# An antibody Fv against a PqqD family protein

The surface this Fv covers is largely acidic: a helix and the loop running out of it, a second loop carrying a histidine, and a small hydrophobic patch. It belongs to the HPr-rel-A system PqqD family protein of Ornithinimicrobium. All structures and outcomes here are computed predictions, not measurements.

Target sequence: MSGAGDAKEQTSTWQRDPAWGVADRPEEGDHGGRVYVAPLDTGIIHVLAGPAAVVCRGALAGHDVDAIREVAARELDVERDDVDPAAVRELLDELVSMGLLRRG

Starting Fv: VH: QVQLVQSGAEVKKPGASVKVSCKASGYTFTDSNIHWVRQAPGQRPEWMGWINPESGRTKYSQKFQDRVNLTRDTSASTVFMELINLRFEDTAIYYCIRLQGFGPWGQGTLVTVSS VL: EIVLTQSPLSLPVTLGQPASISCRSSQDLRIELGLYFFNWFQQRPGQSPRRLIYKASDRSSGVPDRFSGSGSGTDFTLRISRVEAEDIGVYYCMQSLSYPLTFGQGTRLEIK

The predicted pose of the binder on its target:
Amino acid sequence: MSGAGDAKEQTSTWQRDPAWGVADRPEEGDHGGRVYVAPLDTGIIHVLAGPAAVVCRGALAGHDVDAIREVAARELDVERDDVDPAAVRELLDELVSMGLLRRG
Amino acid sequence: QVQLVQSGAEVKKPGASVKVSCKASGYTFTDSNIHWVRQAPGQRPEWMGWINPESGRTKYSQKFQDRVNLTRDTSASTVFMELINLRFEDTAIYYCIRLQGFGPWGQGTLVTVSS
Amino acid sequence: EIVLTQSPLSLPVTLGQPASISCRSSQDLRIELGLYFFNWFQQRPGQSPRRLIYKASDRSSGVPDRFSGSGSGTDFTLRISRVEAEDIGVYYCMQSLSYPLTFGQGTRLEIK
């Protein structure tokens, strides 16, 4: 019945694509800090801030969605249950789409 | 239940320093950042900074960054706020705050700076 | 730095009547991850503040349902549907989106 399921829905962890560099700066900027990412070939720097930075940081640590929600809750001073898992997945899908993350 | 219990009131002279403690209980100490704010008489609260008790990493308000130091003792589930080179305008109630978990504020520590 | 401006600063009310407090942010308090970084706190006389509302509209545990929060973007409102004597105190809005974390000036609620 579910053999035609979307692989995105089954992904539980993510990995950094080795063609990208990452510099994590949790102390910079506002809540959640900043993560600087760049494709090694172009060197064009993208800046992830706030919630995007904390979700990215959790994904790079090998966390699944629930663990990402836990880390984000601490870093953003909110409850884990208030961190919408669908919104976390949407951000992760955006990071996969840009090429930074691979589905694990 | 979550509690943040602070050390008692202090009276200091200008130029001195003060160190206020904040003991946490009722949750896993390393799971939440602890913020510090102060409230001068008749004024709004003013954010001073936070500490991550797991890593010891801190973030300070630009106004206080040269005079405030936040530290923790993980084994005692306690954070500390030290403010140096005290001035008359530092007279305030100082609070530790856990914003996560419907965040109790500590009961407050009155620091009075007078000559 | 994000400035929060409360209105009114003094709010005398008759017991049992509604009360409404406004807070305007100098910058849009955007939503990400399903979160608003906007809170209402109550400070009763001689006590430390306590959170009434988080995420702009969610009541904290143990807060009576006569308290409600609304708004988005730059304009937020705290409402008390029927004021009781225990509601005397100062009410603060606070944003936690951008450092430094900032509070409104406070609204002193008093019984007429």

Binder residues carry HC or LC, for heavy or light chain, and unprefixed residues are the target's. Numbering is sequential along each chain and follows no antibody scheme. Each round starts from the parent, the best design so far.

## The edges of the acidic loops

Round 1 is HC S32M+G101Y. HC Ser32 grazes Arg74, and the HC Gly101 backbone hydrogen-bonds to Glu79. The result is a large predicted loss. The Fv can no longer be placed reliably; crowding is plausible, but neither swap can be singled out.

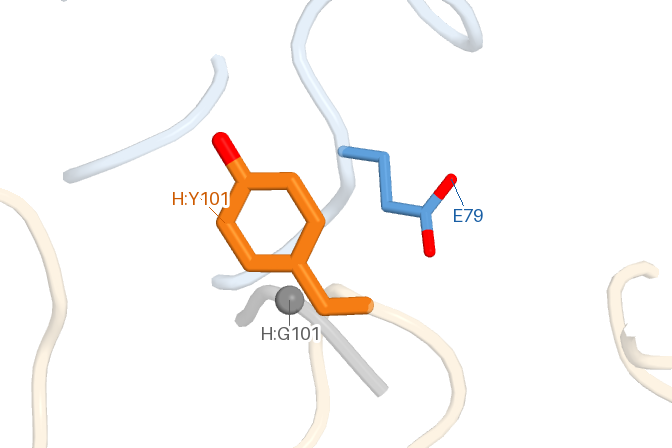
HC G101Y near Glu79, with the old side chain gray, the new one orange and target residues blue. Each close-up shows one of several predicted models, with close polar atoms joined by dashes; a bond that most other predictions lack is treated as absent in the text.

Round 2, HC R57V + LC K55F, replaces an arginine resting on Pro26 and a lysine salt-bridged to Asp82. The modelled interface deteriorates sharply, leaving no trustworthy pose. Phenylalanine cannot pair with a carboxylate as lysine does, which may be part of the cost.

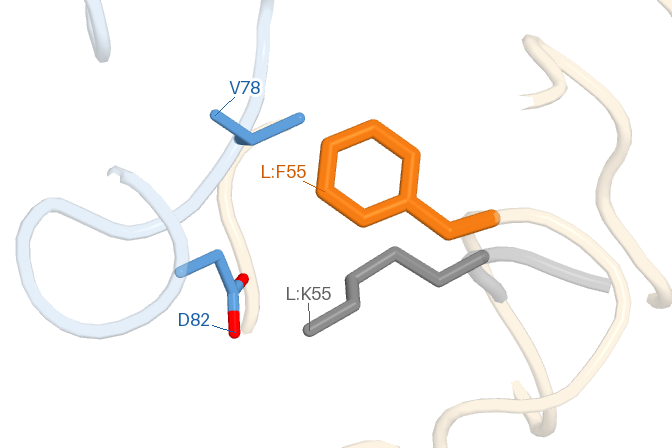
LC K55F beside Val78 and Asp82.

## The helix end and the loop beyond it

Round 3 is HC N33K + LC L35I. HC Asn33 just brushes Arg74 and Asp77, while LC Leu35 lies against Val78 and Asp82. This is a predicted gain and becomes the parent. HC Lys33 forms a salt bridge with Asp77 and hydrogen-bonds to the Glu75 backbone, and LC Ile35 adds Val83, although HC Glu54 loses its bridge to Arg74. A cation suits a helix's C-terminal end, but either swap could be responsible.

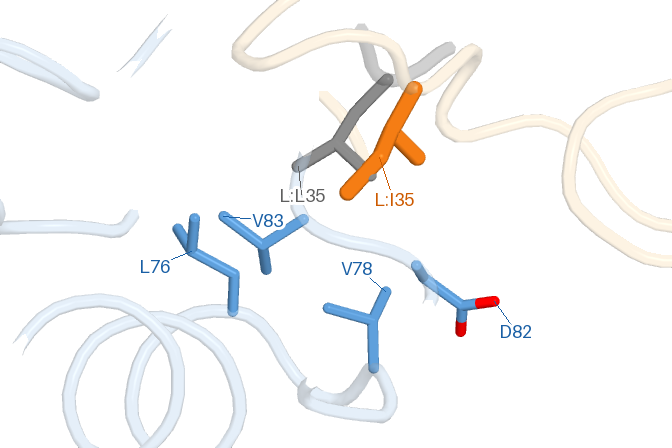
LC L35I among Leu76, Val78, Asp82 and Val83.

Round 4 makes HC Q100R in CDR-H3, where the glutamine touches Arg74, Asp77 and Val78 and hydrogen-bonds to the Val78 backbone. The swap is predicted to strengthen binding and is kept. Arginine preserves that bond, contacts Ala73 and bridges to both Glu70 and Glu79, which probably outweighs having Arg74's positive charge nearby.

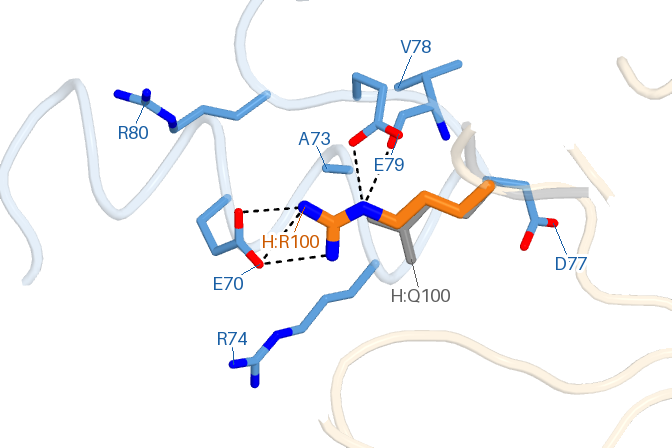
HC Q100R with Glu70, Ala73, Arg74, Val78 and Glu79.

In round 5, HC L99Y+G101D changes the flanking residues, which contact Asp77 and Glu79 respectively. The variant is expected to be a much weaker binder. There is no dependable structure to inspect, though a ring and an extra acid seem poorly suited to this acidic loop.

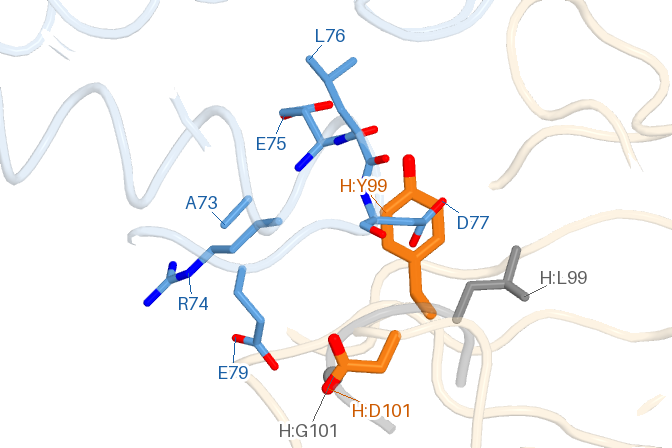
HC L99Y+G101D laid onto the parent's pose, near Asp77 and Glu79.

## The light-chain rim and the two loops

Round 6, LC R30Y+I31E, alters CDR-L1 residues with no persistent target contact. Predicted binding is essentially unchanged, so the parent stays. HC Trp50 now meets Glu27, but neither new side chain engages the target, which probably explains the tolerance.

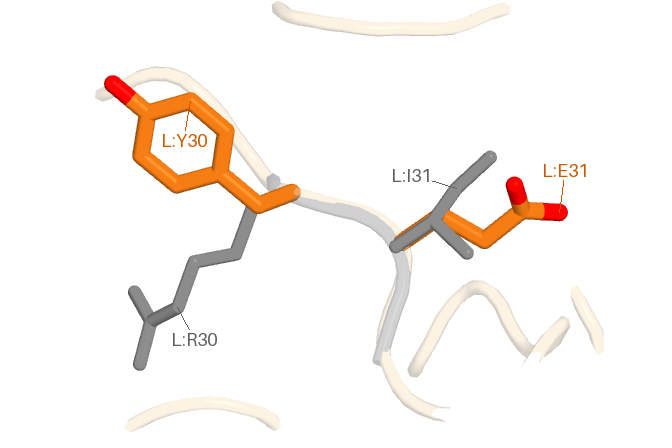
LC R30Y+I31E, with no target residue near enough to draw.

Round 7 is HC G101R + LC Y99I. The glycine bonds to Glu79; the tyrosine lies across Asp30 and His31, its backbone bonded to Asp30. The modelled interface deteriorates. HC Arg101 keeps the backbone bond and leans on Glu79, but LC Ile99 misses His31, as do LC Glu32 and LC Phe37. Uncovering the histidine may be the cost, although the swaps are not separated.

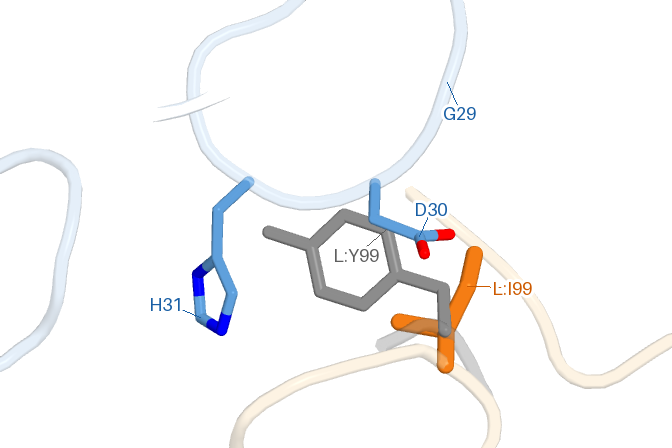
LC Y99I beside Gly29, Asp30 and His31.

Round 8 tries HC L99F alone, at the leucine touching Asp77. It is predicted to weaken binding. Phenylalanine still reaches Asp77, but LC Phe37 comes off Val78. A ring here may disturb neighbouring packing, which would also fit the tyrosine in round 5.

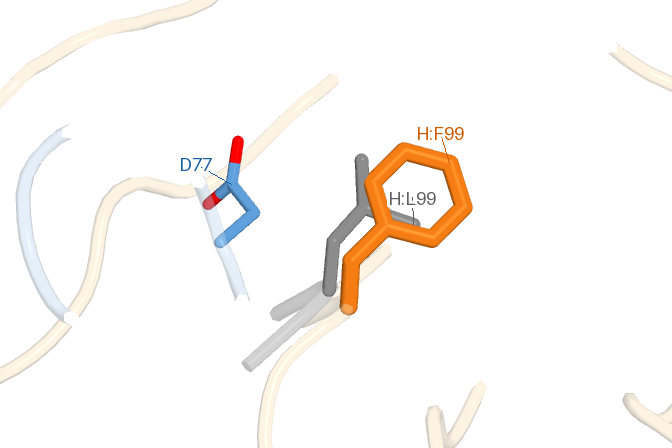
HC L99F next to Asp77.

Round 9 is HC D31Y + LC S96Y. HC Asp31 bridges to Arg74 but sits near the like-charged Glu70, and the LC Ser96 backbone bonds to His31. The modelled interface improves, and both swaps carry forward. HC Tyr31 rests against Arg74, while LC Tyr96 retains the backbone bond and reaches Asp77. Relieved repulsion, added packing or both could account for the gain.

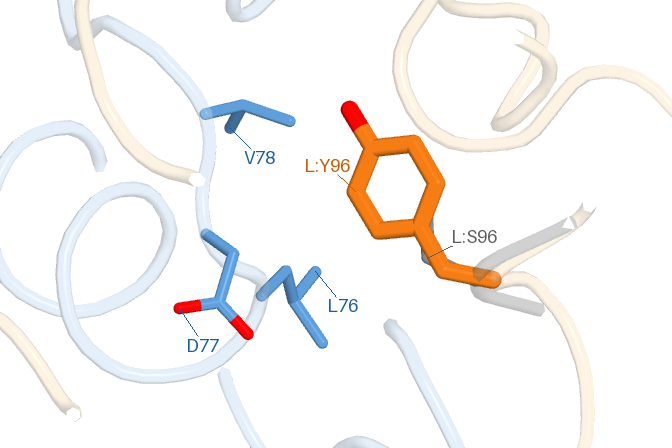
LC S96Y with Leu76, Asp77 and Val78.

## The hydrophobic patch and the neighbouring acids

Round 10 is LC I35K+F37Y. The isoleucine covers Val78, Asp82 and Val83, and the phenylalanine covers His31, Leu76 and Val78. The predicted loss is large. LC Lys35 only skims Asp82, LC Tyr37 loses Leu76, and the bridge from HC Arg100 to Glu79 goes. This patch apparently prefers nonpolar partners, despite the acids around it.

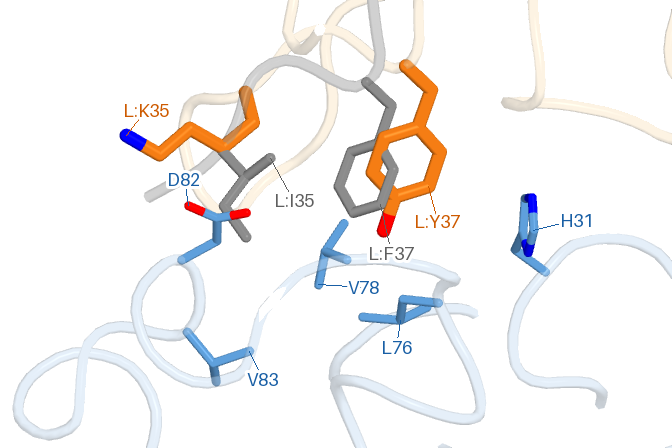
LC I35K+F37Y facing His31, Leu76, Val78, Asp82 and Val83.

Round 11, LC E32G, removes a side chain that hydrogen-bonds to His31 and touches Pro51. It is predicted to weaken binding greatly. Glycine hardly reaches Pro51, and LC Leu33 loses its backbone bond to Asp84. Added loop flexibility may compound the missing contacts.

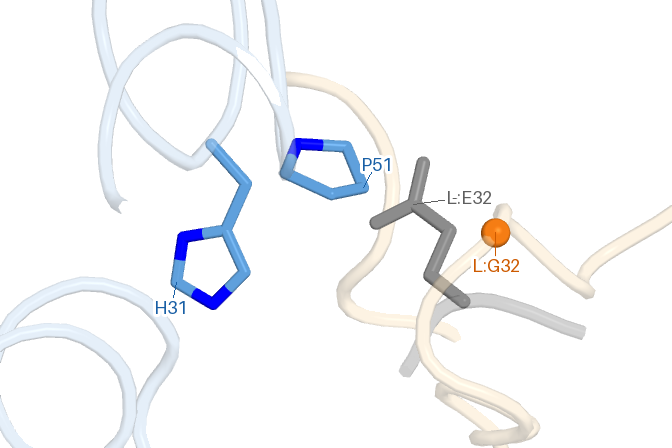
LC E32G near His31 and Pro51.

Round 12 is HC K33N+R100K, changing the lysine paired with Asp77 and the arginine paired with Glu70 and Glu79. The modelled interface deteriorates badly. HC Asn33 still hydrogen-bonds to Asp77 and HC Lys100 touches Asp77 and Val78, but neither forms a salt bridge. Positive charge alone seems insufficient at HC 100, though the loss cannot be apportioned.

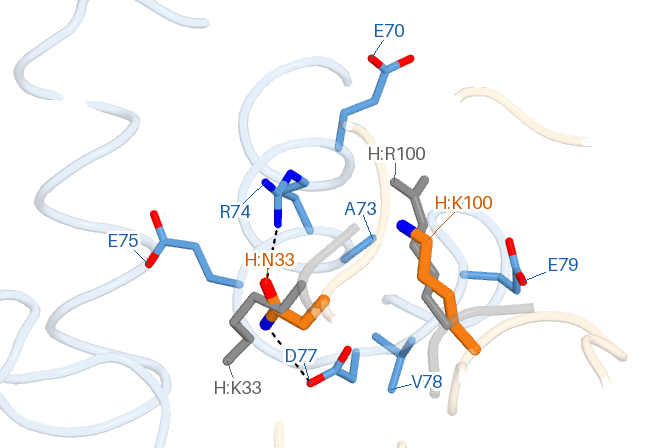
HC K33N+R100K with Glu70, Glu75, Asp77 and Glu79.

## CDR-L3 and the histidine loop

Round 13, LC S98A, takes away a hydroxyl bonded to Asp30. Predicted binding holds about level, and the parent is retained. Alanine makes only glancing contact, so that hydrogen bond probably contributes little.

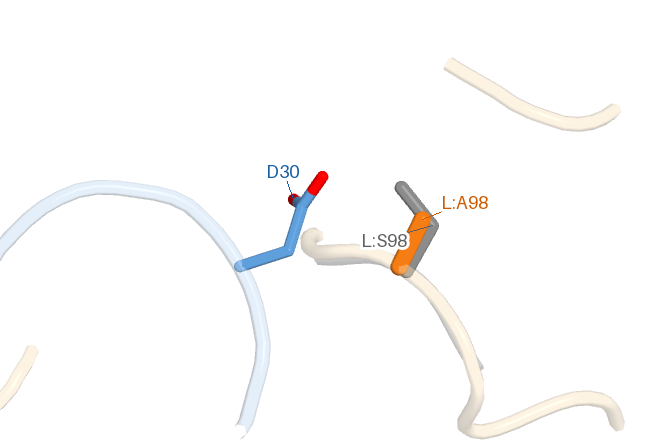
LC S98A beside Asp30.

Round 14 is LC L97P+Y99N. The leucine's backbone bonds to His31, and the tyrosine spans Asp30 and His31. This variant is expected to be a far weaker binder. Proline loses the bond, while asparagine keeps Asp30 and bonds to the Gly29 backbone but leaves His31. The histidine exchanges LC Glu32 and LC Phe37 for new contacts with HC Lys33 and LC Tyr96, apparently a poor trade.

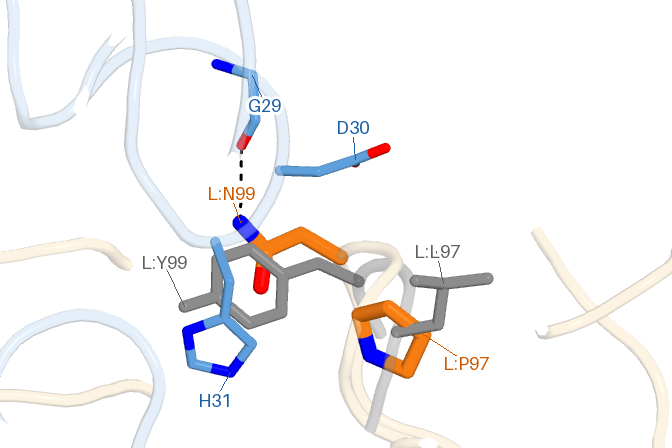
LC L97P+Y99N along Gly29, Asp30 and His31.

Round 15 changes that same leucine alone, with LC L97D. It gives a predicted loss. The backbone bond to His31 survives, but the hydrogen bonds from LC Glu32 to His31 and from LC Ser98 to Asp30 do not. Another carboxylate may unsettle this already acidic neighbourhood.

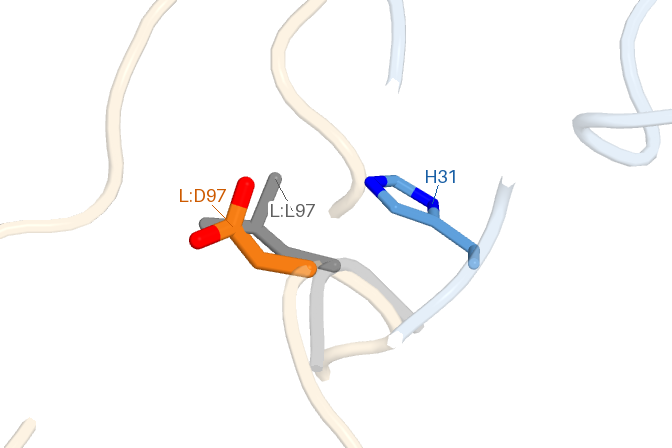
LC L97D next to His31.

## Around Asp77 and Val78

Round 16, LC F37L+Y96H, replaces the ring touching His31, Leu76 and Val78 and the ring touching Asp77. The pair is predicted to weaken binding. LC His96 keeps the tyrosine's contacts and adds a bond to the Leu76 backbone, whereas LC Leu37 retains only Leu76. That makes the leucine the likelier cause, though it is not tested alone.

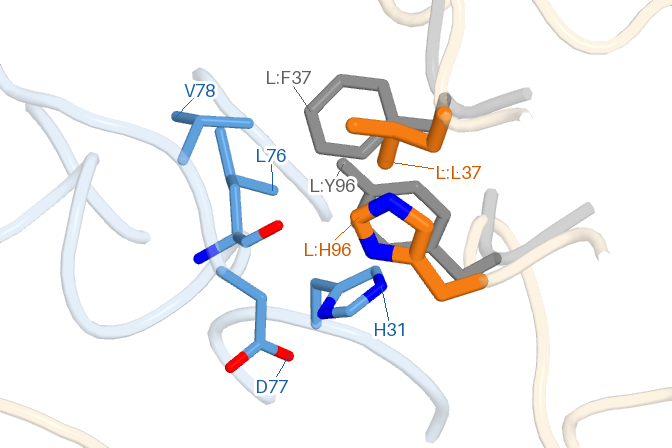
LC F37L+Y96H with His31, Leu76, Asp77 and Val78.

Round 17 is HC R100G, at the arginine linking Glu70 and Glu79. A large predicted loss follows. Glycine offers only a backbone bond to Asp77, and HC Tyr31, LC Glu32 and LC Leu33 also lose contacts, suggesting that the arginine helps seat the whole Fv.

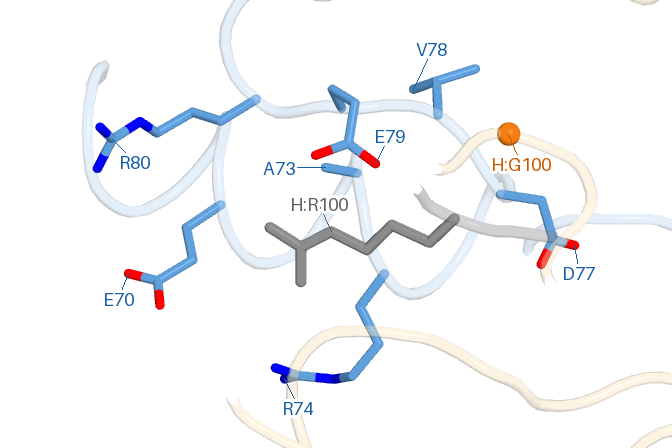
HC R100G near Glu70, Asp77, Val78 and Glu79.

## The whole interface

The best design is the parent from round 9, carrying HC D31Y+N33K+Q100R and LC L35I+S96Y. Its interface is confidently modelled, and it is expected to be a much stronger binder than the starting Fv.

Final Fv: VH: QVQLVQSGAEVKKPGASVKVSCKASGYTFTYSKIHWVRQAPGQRPEWMGWINPESGRTKYSQKFQDRVNLTRDTSASTVFMELINLRFEDTAIYYCIRLRGFGPWGQGTLVTVSS VL: EIVLTQSPLSLPVTLGQPASISCRSSQDLRIELGIYFFNWFQQRPGQSPRRLIYKASDRSSGVPDRFSGSGSGTDFTLRISRVEAEDIGVYYCMQYLSYPLTFGQGTRLEIK

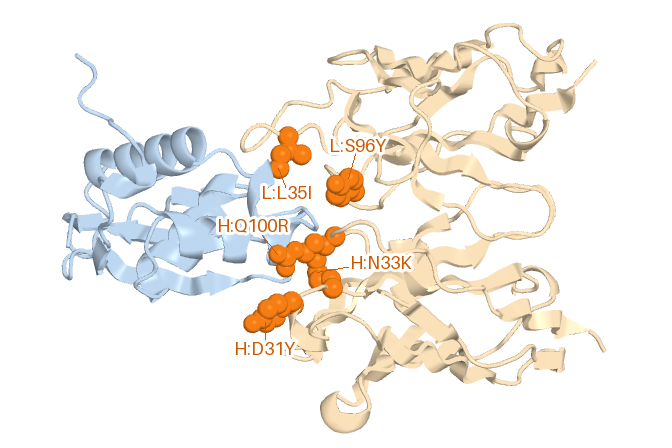
The final complex, with the target pale blue, the binder pale orange and the changed side chains as orange spheres.

The predictions favor cations placed where they can reach the target's acids. The clearest case is arginine at HC 100, spanning Glu70 and Glu79. Lysine at HC 33 against Asp77 and at LC 55 against Asp82 fits the same pattern, though the evidence comes only from paired swaps, as it does for the tyrosines at HC 31 and LC 96.

Over Leu76, Val78 and Val83, they favor nonpolar packing from LC Ile35 and LC Phe37. His31 appears best held by LC Glu32 and the rings of LC Phe37 and LC Tyr99, while LC 30, LC 31 and LC 98 tolerate the changes tried.

The swaps to avoid are a ring at HC 99, an acid at LC 97, glycine at HC 100 or LC 32, and probably polar groups on the hydrophobic patch. HC Gly101 is safest left alone: every variant replacing it is predicted to be weaker, although each carries a second swap.